# Editing a nanobody against a Shinella DUF982 protein

The target is a DUF982 domain-containing protein from Shinella, and the binder is a 122-residue nanobody.

Target sequence: MRVPVLVDWPASVIVNLDELGGPQIVGSTREAAFLLMQFWPTRRGQAFGEALRLCADALDAHVDPKVARRAFLKAAEEAGIVVRLH

Starting design: EVQLVESGGGVVQPGGSLRLSCAASGFTFSKYVLYWYRQAAGIERELIASILFFNMIYYVDSVKGRFTISRDNSENTMYLQMNSLRAEDTGLYYCASNSLYGGPKTENIDYWGQGTLVTVSS

Modelled complex:
């Protein structure tokens, strides 16, 4: 294990992924990257591509993890899968 | 014309190691996802590892900790280092690629290599 960062976002993003049985709580860049690569429901949007790139940059410490979080949130909004609690 | 050519397969004893290579021509690696699939006799191809850029990496659970995927964009080559090989790792190993928008399902793969055979037997 190269980097033991388990939670690096100030607040989680919750996304609904039917293939994984519903809501997923995402609190780190590595979790986000995994979901984008393997389980994203629609892969045609500009925000999806940007989230992949910015997650990779954050994993290399080239950008702040909060930048990856915002990019992931935009990709989730583009895919229509954001879960808002109240 | 895009071409993917695998090499490095062979016969190895259980516990042994092999390193597979996939040489690519005709496209820009930085815009594509690269994959390793394998196919055992009588079974459909299964995804075992993928890499986007240098650090967006996936492994199927059965190979985690034993296999390492990497790429060298200056050589247009992807690698799969296979350690602690087991009999169940025997099969044809395929290099594959699509755009980052395509995803890992086999019907969305744009380019396939011809495969390289890995045999793990005593």
């Amino acid at each position: 294990m190269r980097v033991p960062v388990l939670v690096d976002w100030p607040a989680s993003v919750i996304v609904n992924l039917d293939e994984l049985g519903g809501p997923q709580i995402v609190g780190s860049t590595r979790e986000a990257a995994f979901l984008l690569m393997q389980f994203w429901p629609t892969r045609r949007g500009q925000a999806f591509g940007e989230a992949l790139r910015l997650c990779a940059d954050a994993l290399d410490a080239h950008v702040d993890p909060k930048v990856a979080r915002r990019a992931f949130l935009k990709a989730a909004e583009e895919a229509g899968i954001v879960v808002r609690l109240h | 014309e895009v071409q993917l050519v695998e090499s490095g397969g062979g016969v190895v004893q259980p516990g042994g190691s092999l390193r597979l290579s996939c040489a690519a021509s005709g496209f820009t690696f930085s815009k594509y996802v690269l994959y390793w699939y394998r196919q055992a006799a009588g079974i459909e191809r299964e995804l075992i590892a993928s890499i986007l850029f240098f650090n967006m990496i996936y492994y199927v659970d059965s190979v985690k900790g034993r296999f390492t995927i990497s790429r060298d964009n200056s050589e247009n080559t992807m690698y799969l280092q296979m350690n602690s090989l087991r009999a169940e790792d025997t099969g044809l190993y395929y290099c594959a690629s699509n755009s980052l928008y395509g995803g890992p399902k086999t019907e969305n793969i744009d380019y396939w290599g011809q495969g390289t055979l890995v045999t793990v037997s005593s």

Every structure and binding effect described here is computed rather than measured. Residues are numbered sequentially along each chain, without an antibody numbering scheme.

The starting design rests two loops on a mostly helical surface. In CDR2, binder L52, F53, N55, M56 and Y58 cover a patch that includes target F34, M37, L52 and A56. In CDR3, L100 leans on target L52, while Y101 lies against target R43, R44, F48 and G49. This design is the current lead as the rounds begin.

## Round 1: G102Y

G102Y puts a large aromatic ring on a CDR3 glycine that only grazes target R43. Swap it in and the binder ends up far weaker in the prediction. No reliable pose emerges, so the cause is uncertain, but the loop may lack room for a ring.

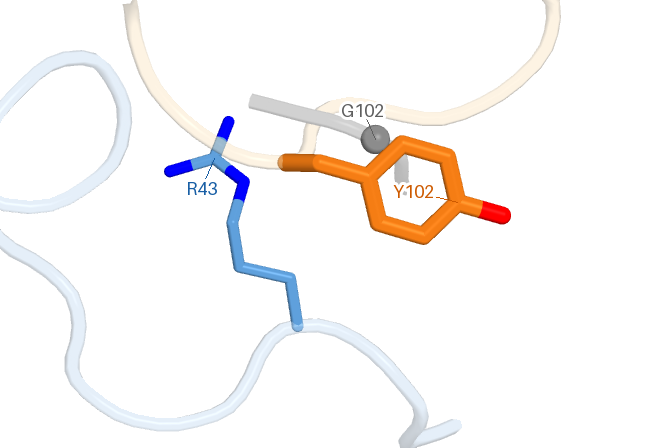
G102Y laid onto the earlier pose near target R43, with the old residue gray, the new one orange and target residues blue. The close-ups each come from a single predicted structure, whose polar contacts are dashed; the text counts only contacts that most of the models share.

## Round 2: Y58D

Y58D replaces a CDR2 tyrosine that rests against target F34 and Q38. The computed effect on binding is strongly unfavorable. The variant cannot be placed with confidence, and a short, charged aspartate probably cannot cover the surface that the ring does.

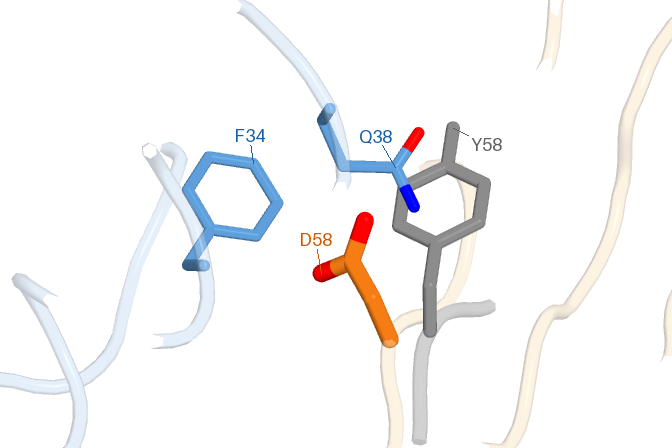
Y58D with target F34 and Q38.

## Round 3: N55D

N55D adds a negative charge in CDR2, where asparagine touches target A56 and hydrogen-bonds to its backbone and to target D60. As modelled, the mutant looks like a step backward. Its pose is uncertain, but aspartate lacks the amide's hydrogen-bond donor and may also repel D60.

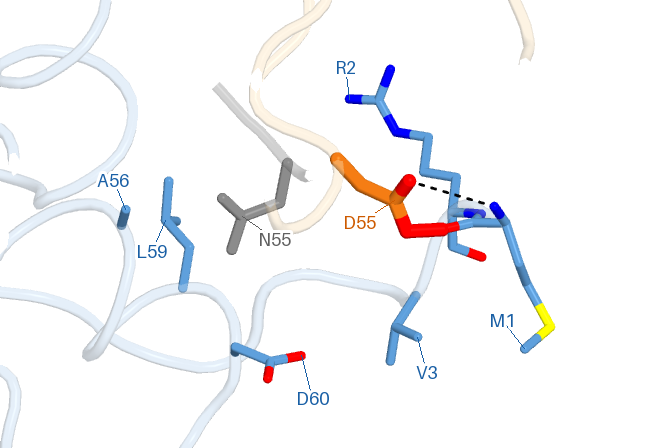
N55D with target residues including A56, L59 and D60.

## Round 4: N55R

N55R puts a positive charge in place of the same asparagine, beside target A56 and D60. The variant loses predicted affinity and has no dependable pose. Since both charges fare worse, a compact, neutral amide seems to fit better here, even with an acidic neighbour available to arginine.

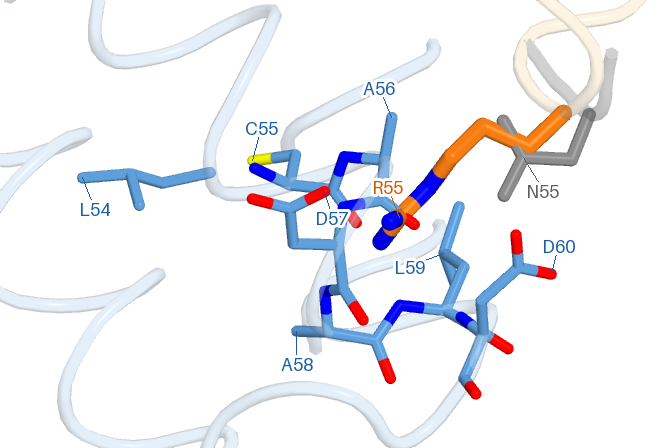
N55R laid onto the earlier pose, with target residues L54 through D60.

## Round 5: Y58R

Y58R trades the ring lying on target F34 and Q38 for a long, flexible, positive side chain. Against the target, this variant is predicted to perform far worse than the current lead. It finds no convincing pose. Together with Y58D, this suggests that length alone cannot replace an uncharged aromatic face.

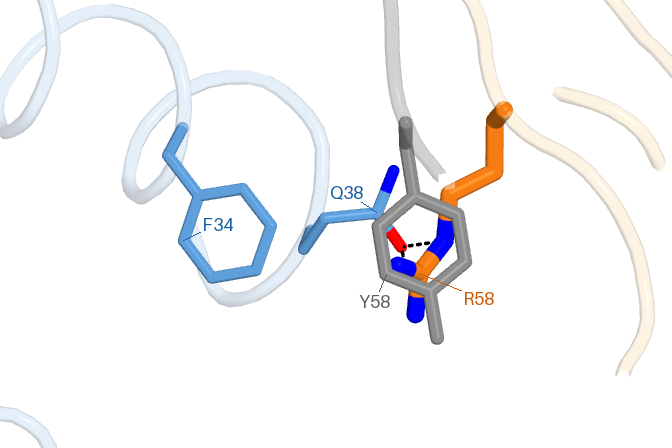
Y58R with target F34 and Q38.

## Round 6: G103S

G103S adds a small polar side chain to another CDR3 glycine at the fringe of target R43. The variant is expected to bind less tightly than the current lead. Its placement is unresolved, though the loop may need a backbone shape that glycine adopts more easily.

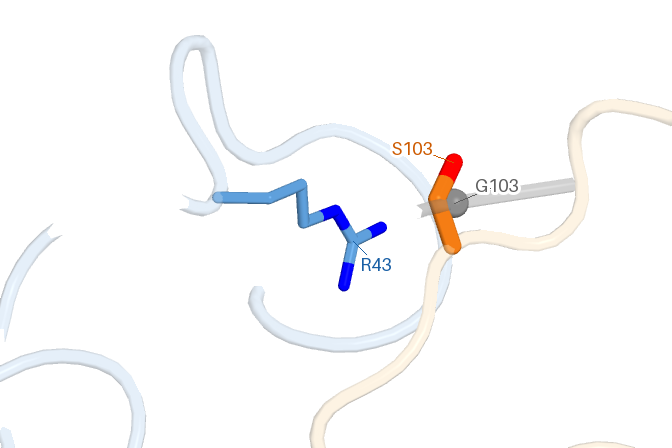
G103S with target R43.

## Round 7: L100E

L100E introduces an acid where a CDR3 leucine meets target L52. With this swap, the modelled binder ends up much weaker. There is no trustworthy pose to inspect, but pressing a charge against a nonpolar patch would probably cost it favorable interactions with water.

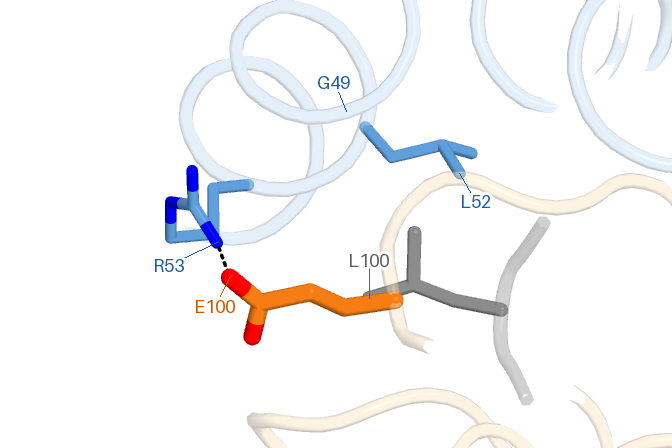
L100E with target G49, L52 and R53.

## Round 8: L100M

L100M exchanges that same leucine on target L52 for unbranched, nonpolar methionine. The predicted effect on binding is favorable, and the edit is carried forward. M100 keeps the contact with target L52, and its backbone gains a hydrogen bond to target R43. The more flexible side chain may let the loop settle closer while preserving hydrophobic packing.

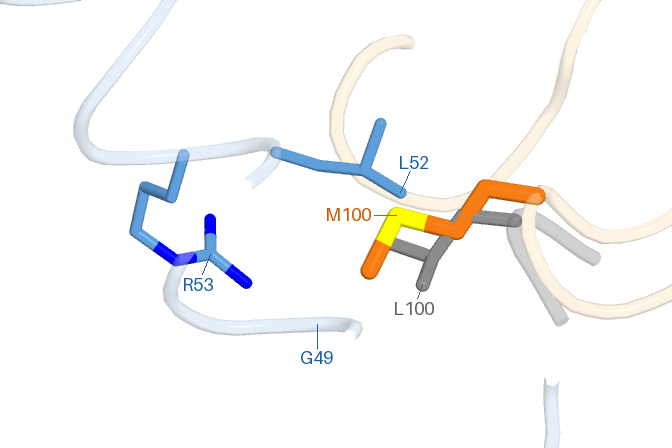
L100M with target G49, L52 and R53.

## Round 9: Y101I

Y101I removes a CDR3 ring that sits against target F48 and G49 in the current lead. In the prediction, this mutant looks like a setback. Isoleucine contacts target R43 and R44 instead, suggesting that a shorter, branched side chain cannot reach the helical surface that tyrosine covers.

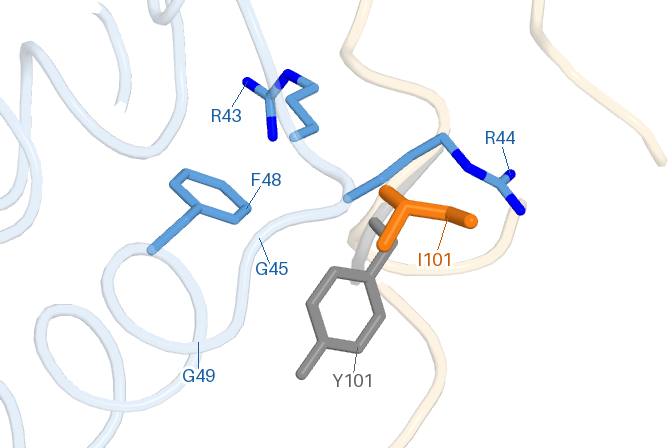
Y101I with target R43, R44, G45, F48 and G49.

## Round 10: G103Q

G103Q places a long polar side chain on a glycine that just brushes target R43. The variant suffers a large loss of computed affinity, and no clear pose results. With serine also unfavorable, position 103 appears to need glycine's small size or backbone freedom.

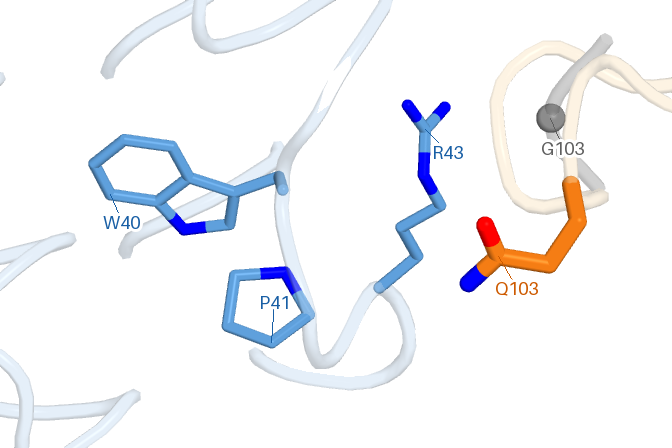
G103Q with target W40, P41 and R43.

## Round 11: V33N

V33N puts an amide in place of a CDR1 valine that has no consistent contact with the target. The variant is predicted to perform far better than the current lead, so V33N is kept alongside L100M.

N33 itself only skims target M37, but the pose shifts. Binder L52 leaves target L52 for target F34 and M37, binder F53 trades target R53 for M37, and binder N55 loses its hydrogen bond to the backbone of target A56. The benefit plausibly comes from reseating CDR2 around M37, although the contacts do not show how asparagine brings this about.

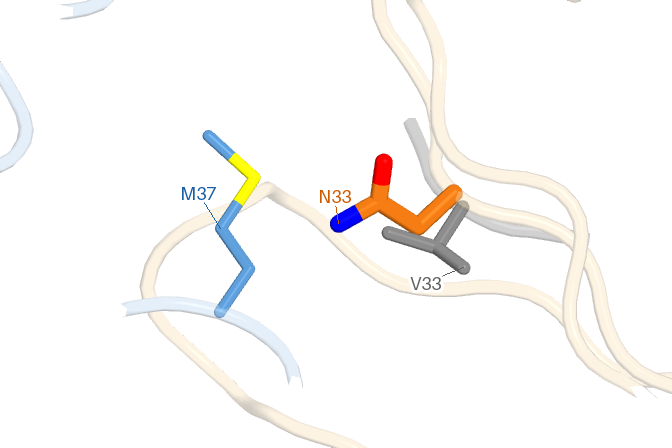
V33N with target M37, the old binder laid onto the new pose.

## Round 12: Y35Q

Y35Q replaces a CDR1 tyrosine in marginal contact with target Q38. The variant is expected to bind about as tightly as the current lead, and the edit is not kept. Q35 makes no lasting contact, and binder L52 loses its packing against target M37. The ring at position 35 seems to contribute little.

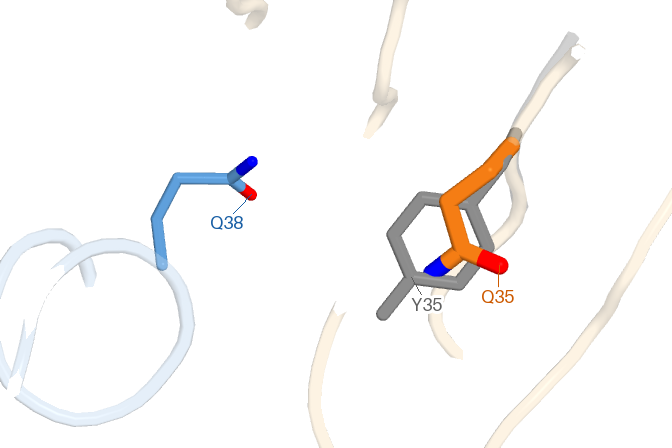
Y35Q with target Q38.

## Round 13: G102A

G102A adds a methyl group to a glycine whose backbone now hydrogen-bonds to target R43. Make this swap and predicted binding ends up weaker. Alanine retains the hydrogen bond, so the contacts do not explain the loss. Crowding or strain in the loop would fit both this result and G102Y.

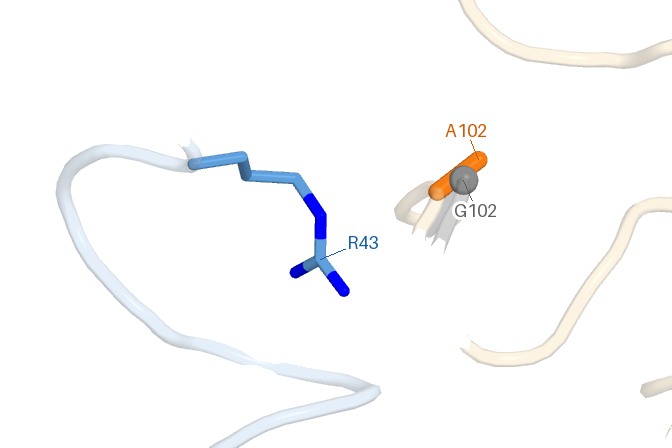
G102A with target R43.

## Round 14: L52V

L52V shortens the binder's CDR2 leucine, which lies against target F34 and M37. The modelled effect on binding is unfavorable. Valine touches the same residues, while binder F54 moves from target R30, A33 and F34 to A56 and D60, and binder Y101 gains contact with target G49. The smaller side chain may fill its space less snugly, though the contacts leave the cause open.

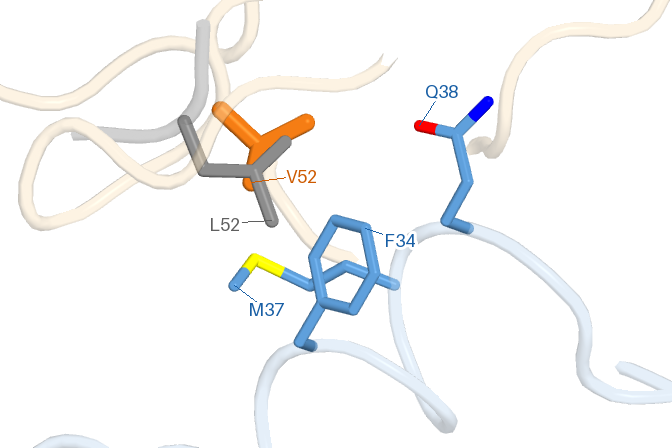
Binder edit L52V with target F34, M37 and Q38.

## Round 15: G102D

G102D puts an acid on the glycine whose backbone bonds to target R43. Computationally, the mutant looks like a large step backward. D102 makes only glancing contact with target M37 and R43, and binder positions 100, 101 and 102 all lose their backbone hydrogen bonds to R43. Binder M100 also comes off target M37.

New packing appears, with binder F53 on target L59 and binder Y101 on target R53 and A56, but does not compensate. As with the other replacements here, a side chain probably disturbs the loop's fit, even when its charge complements arginine.

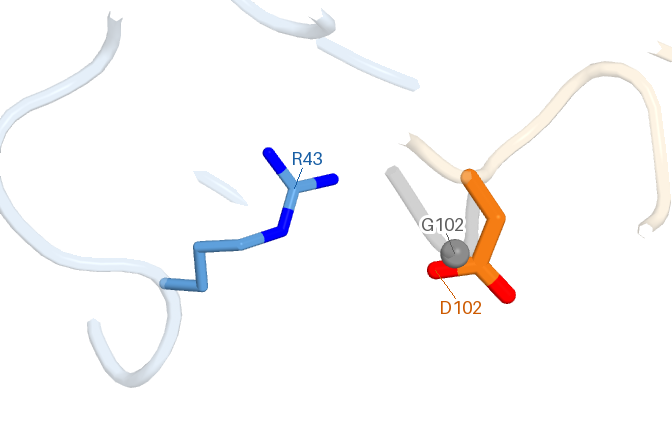
G102D with target R43, the old binder laid onto the new pose.

## Round 16: F53M

F53M replaces a CDR2 ring resting on target M37 and A56 with a flexible nonpolar chain. The variant gains predicted affinity, and the edit is kept. M53 touches target M37 only lightly, binder M56 gains contact with target A33, and binder F54 moves from target R30, A33 and F34 to A56 and D60.

Removing the ring may help its neighbours settle. However, the same F54 movement accompanies the unfavorable L52V, so it cannot explain the gain alone.

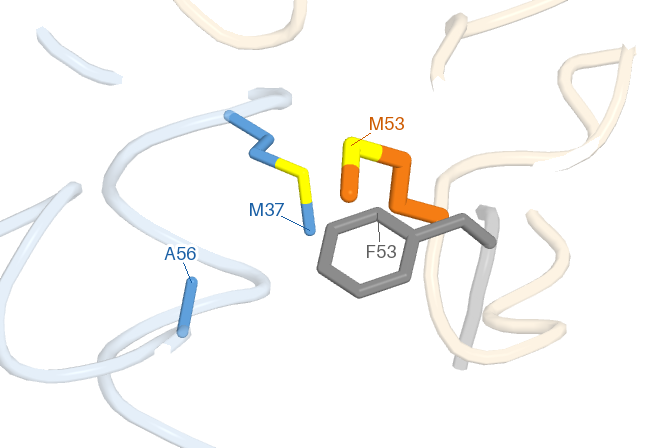
F53M with target M37 and A56.

## The design with V33N, F53M and L100M

The best design in the series carries these three edits. It is predicted to bind far better than the start, and its interface is modelled with confidence.

Final sequence: EVQLVESGGGVVQPGGSLRLSCAASGFTFSKYNLYWYRQAAGIERELIASILMFNMIYYVDSVKGRFTISRDNSENTMYLQMNSLRAEDTGLYYCASNSMYGGPKTENIDYWGQGTLVTVSS

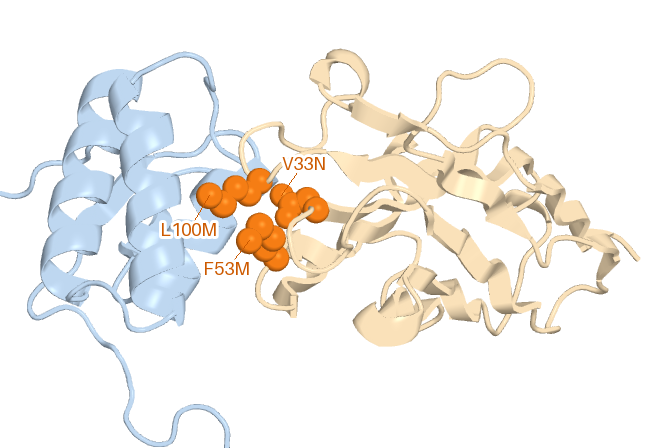
The whole final complex, with the target pale blue, the binder pale orange and the side chains changed by V33N, F53M and L100M as orange spheres.

## What this target wants from a binder

The predictions favor nonpolar and aromatic side chains across the target's helices. In CDR2, L52 and M56 cover target F34 and M37, F54 meets target A56, L59 and D60, and Y58 lies on target F34, Q38 and F39. In CDR3, M100 spans target M37, L52 and A56, Y101 covers target F48, G49 and L52, and P104 rests on target Q38. Hydrogen bonds link binder S50 to target Q38, the F54 backbone to target R30, and the Y101 backbone to target R43.

Among the binder residues compared, the predictions prefer tyrosine at 58 and 101, leucine at 52, neutral asparagine at 55 and flexible methionine at 100. They also favor asparagine at 33 and methionine at 53, which hardly contact the target and probably act through their neighbours. They argue against charges at 55, 58 and 100, smaller side chains at 52 and 101, and replacing either glycine at 102 or 103 beside target R43.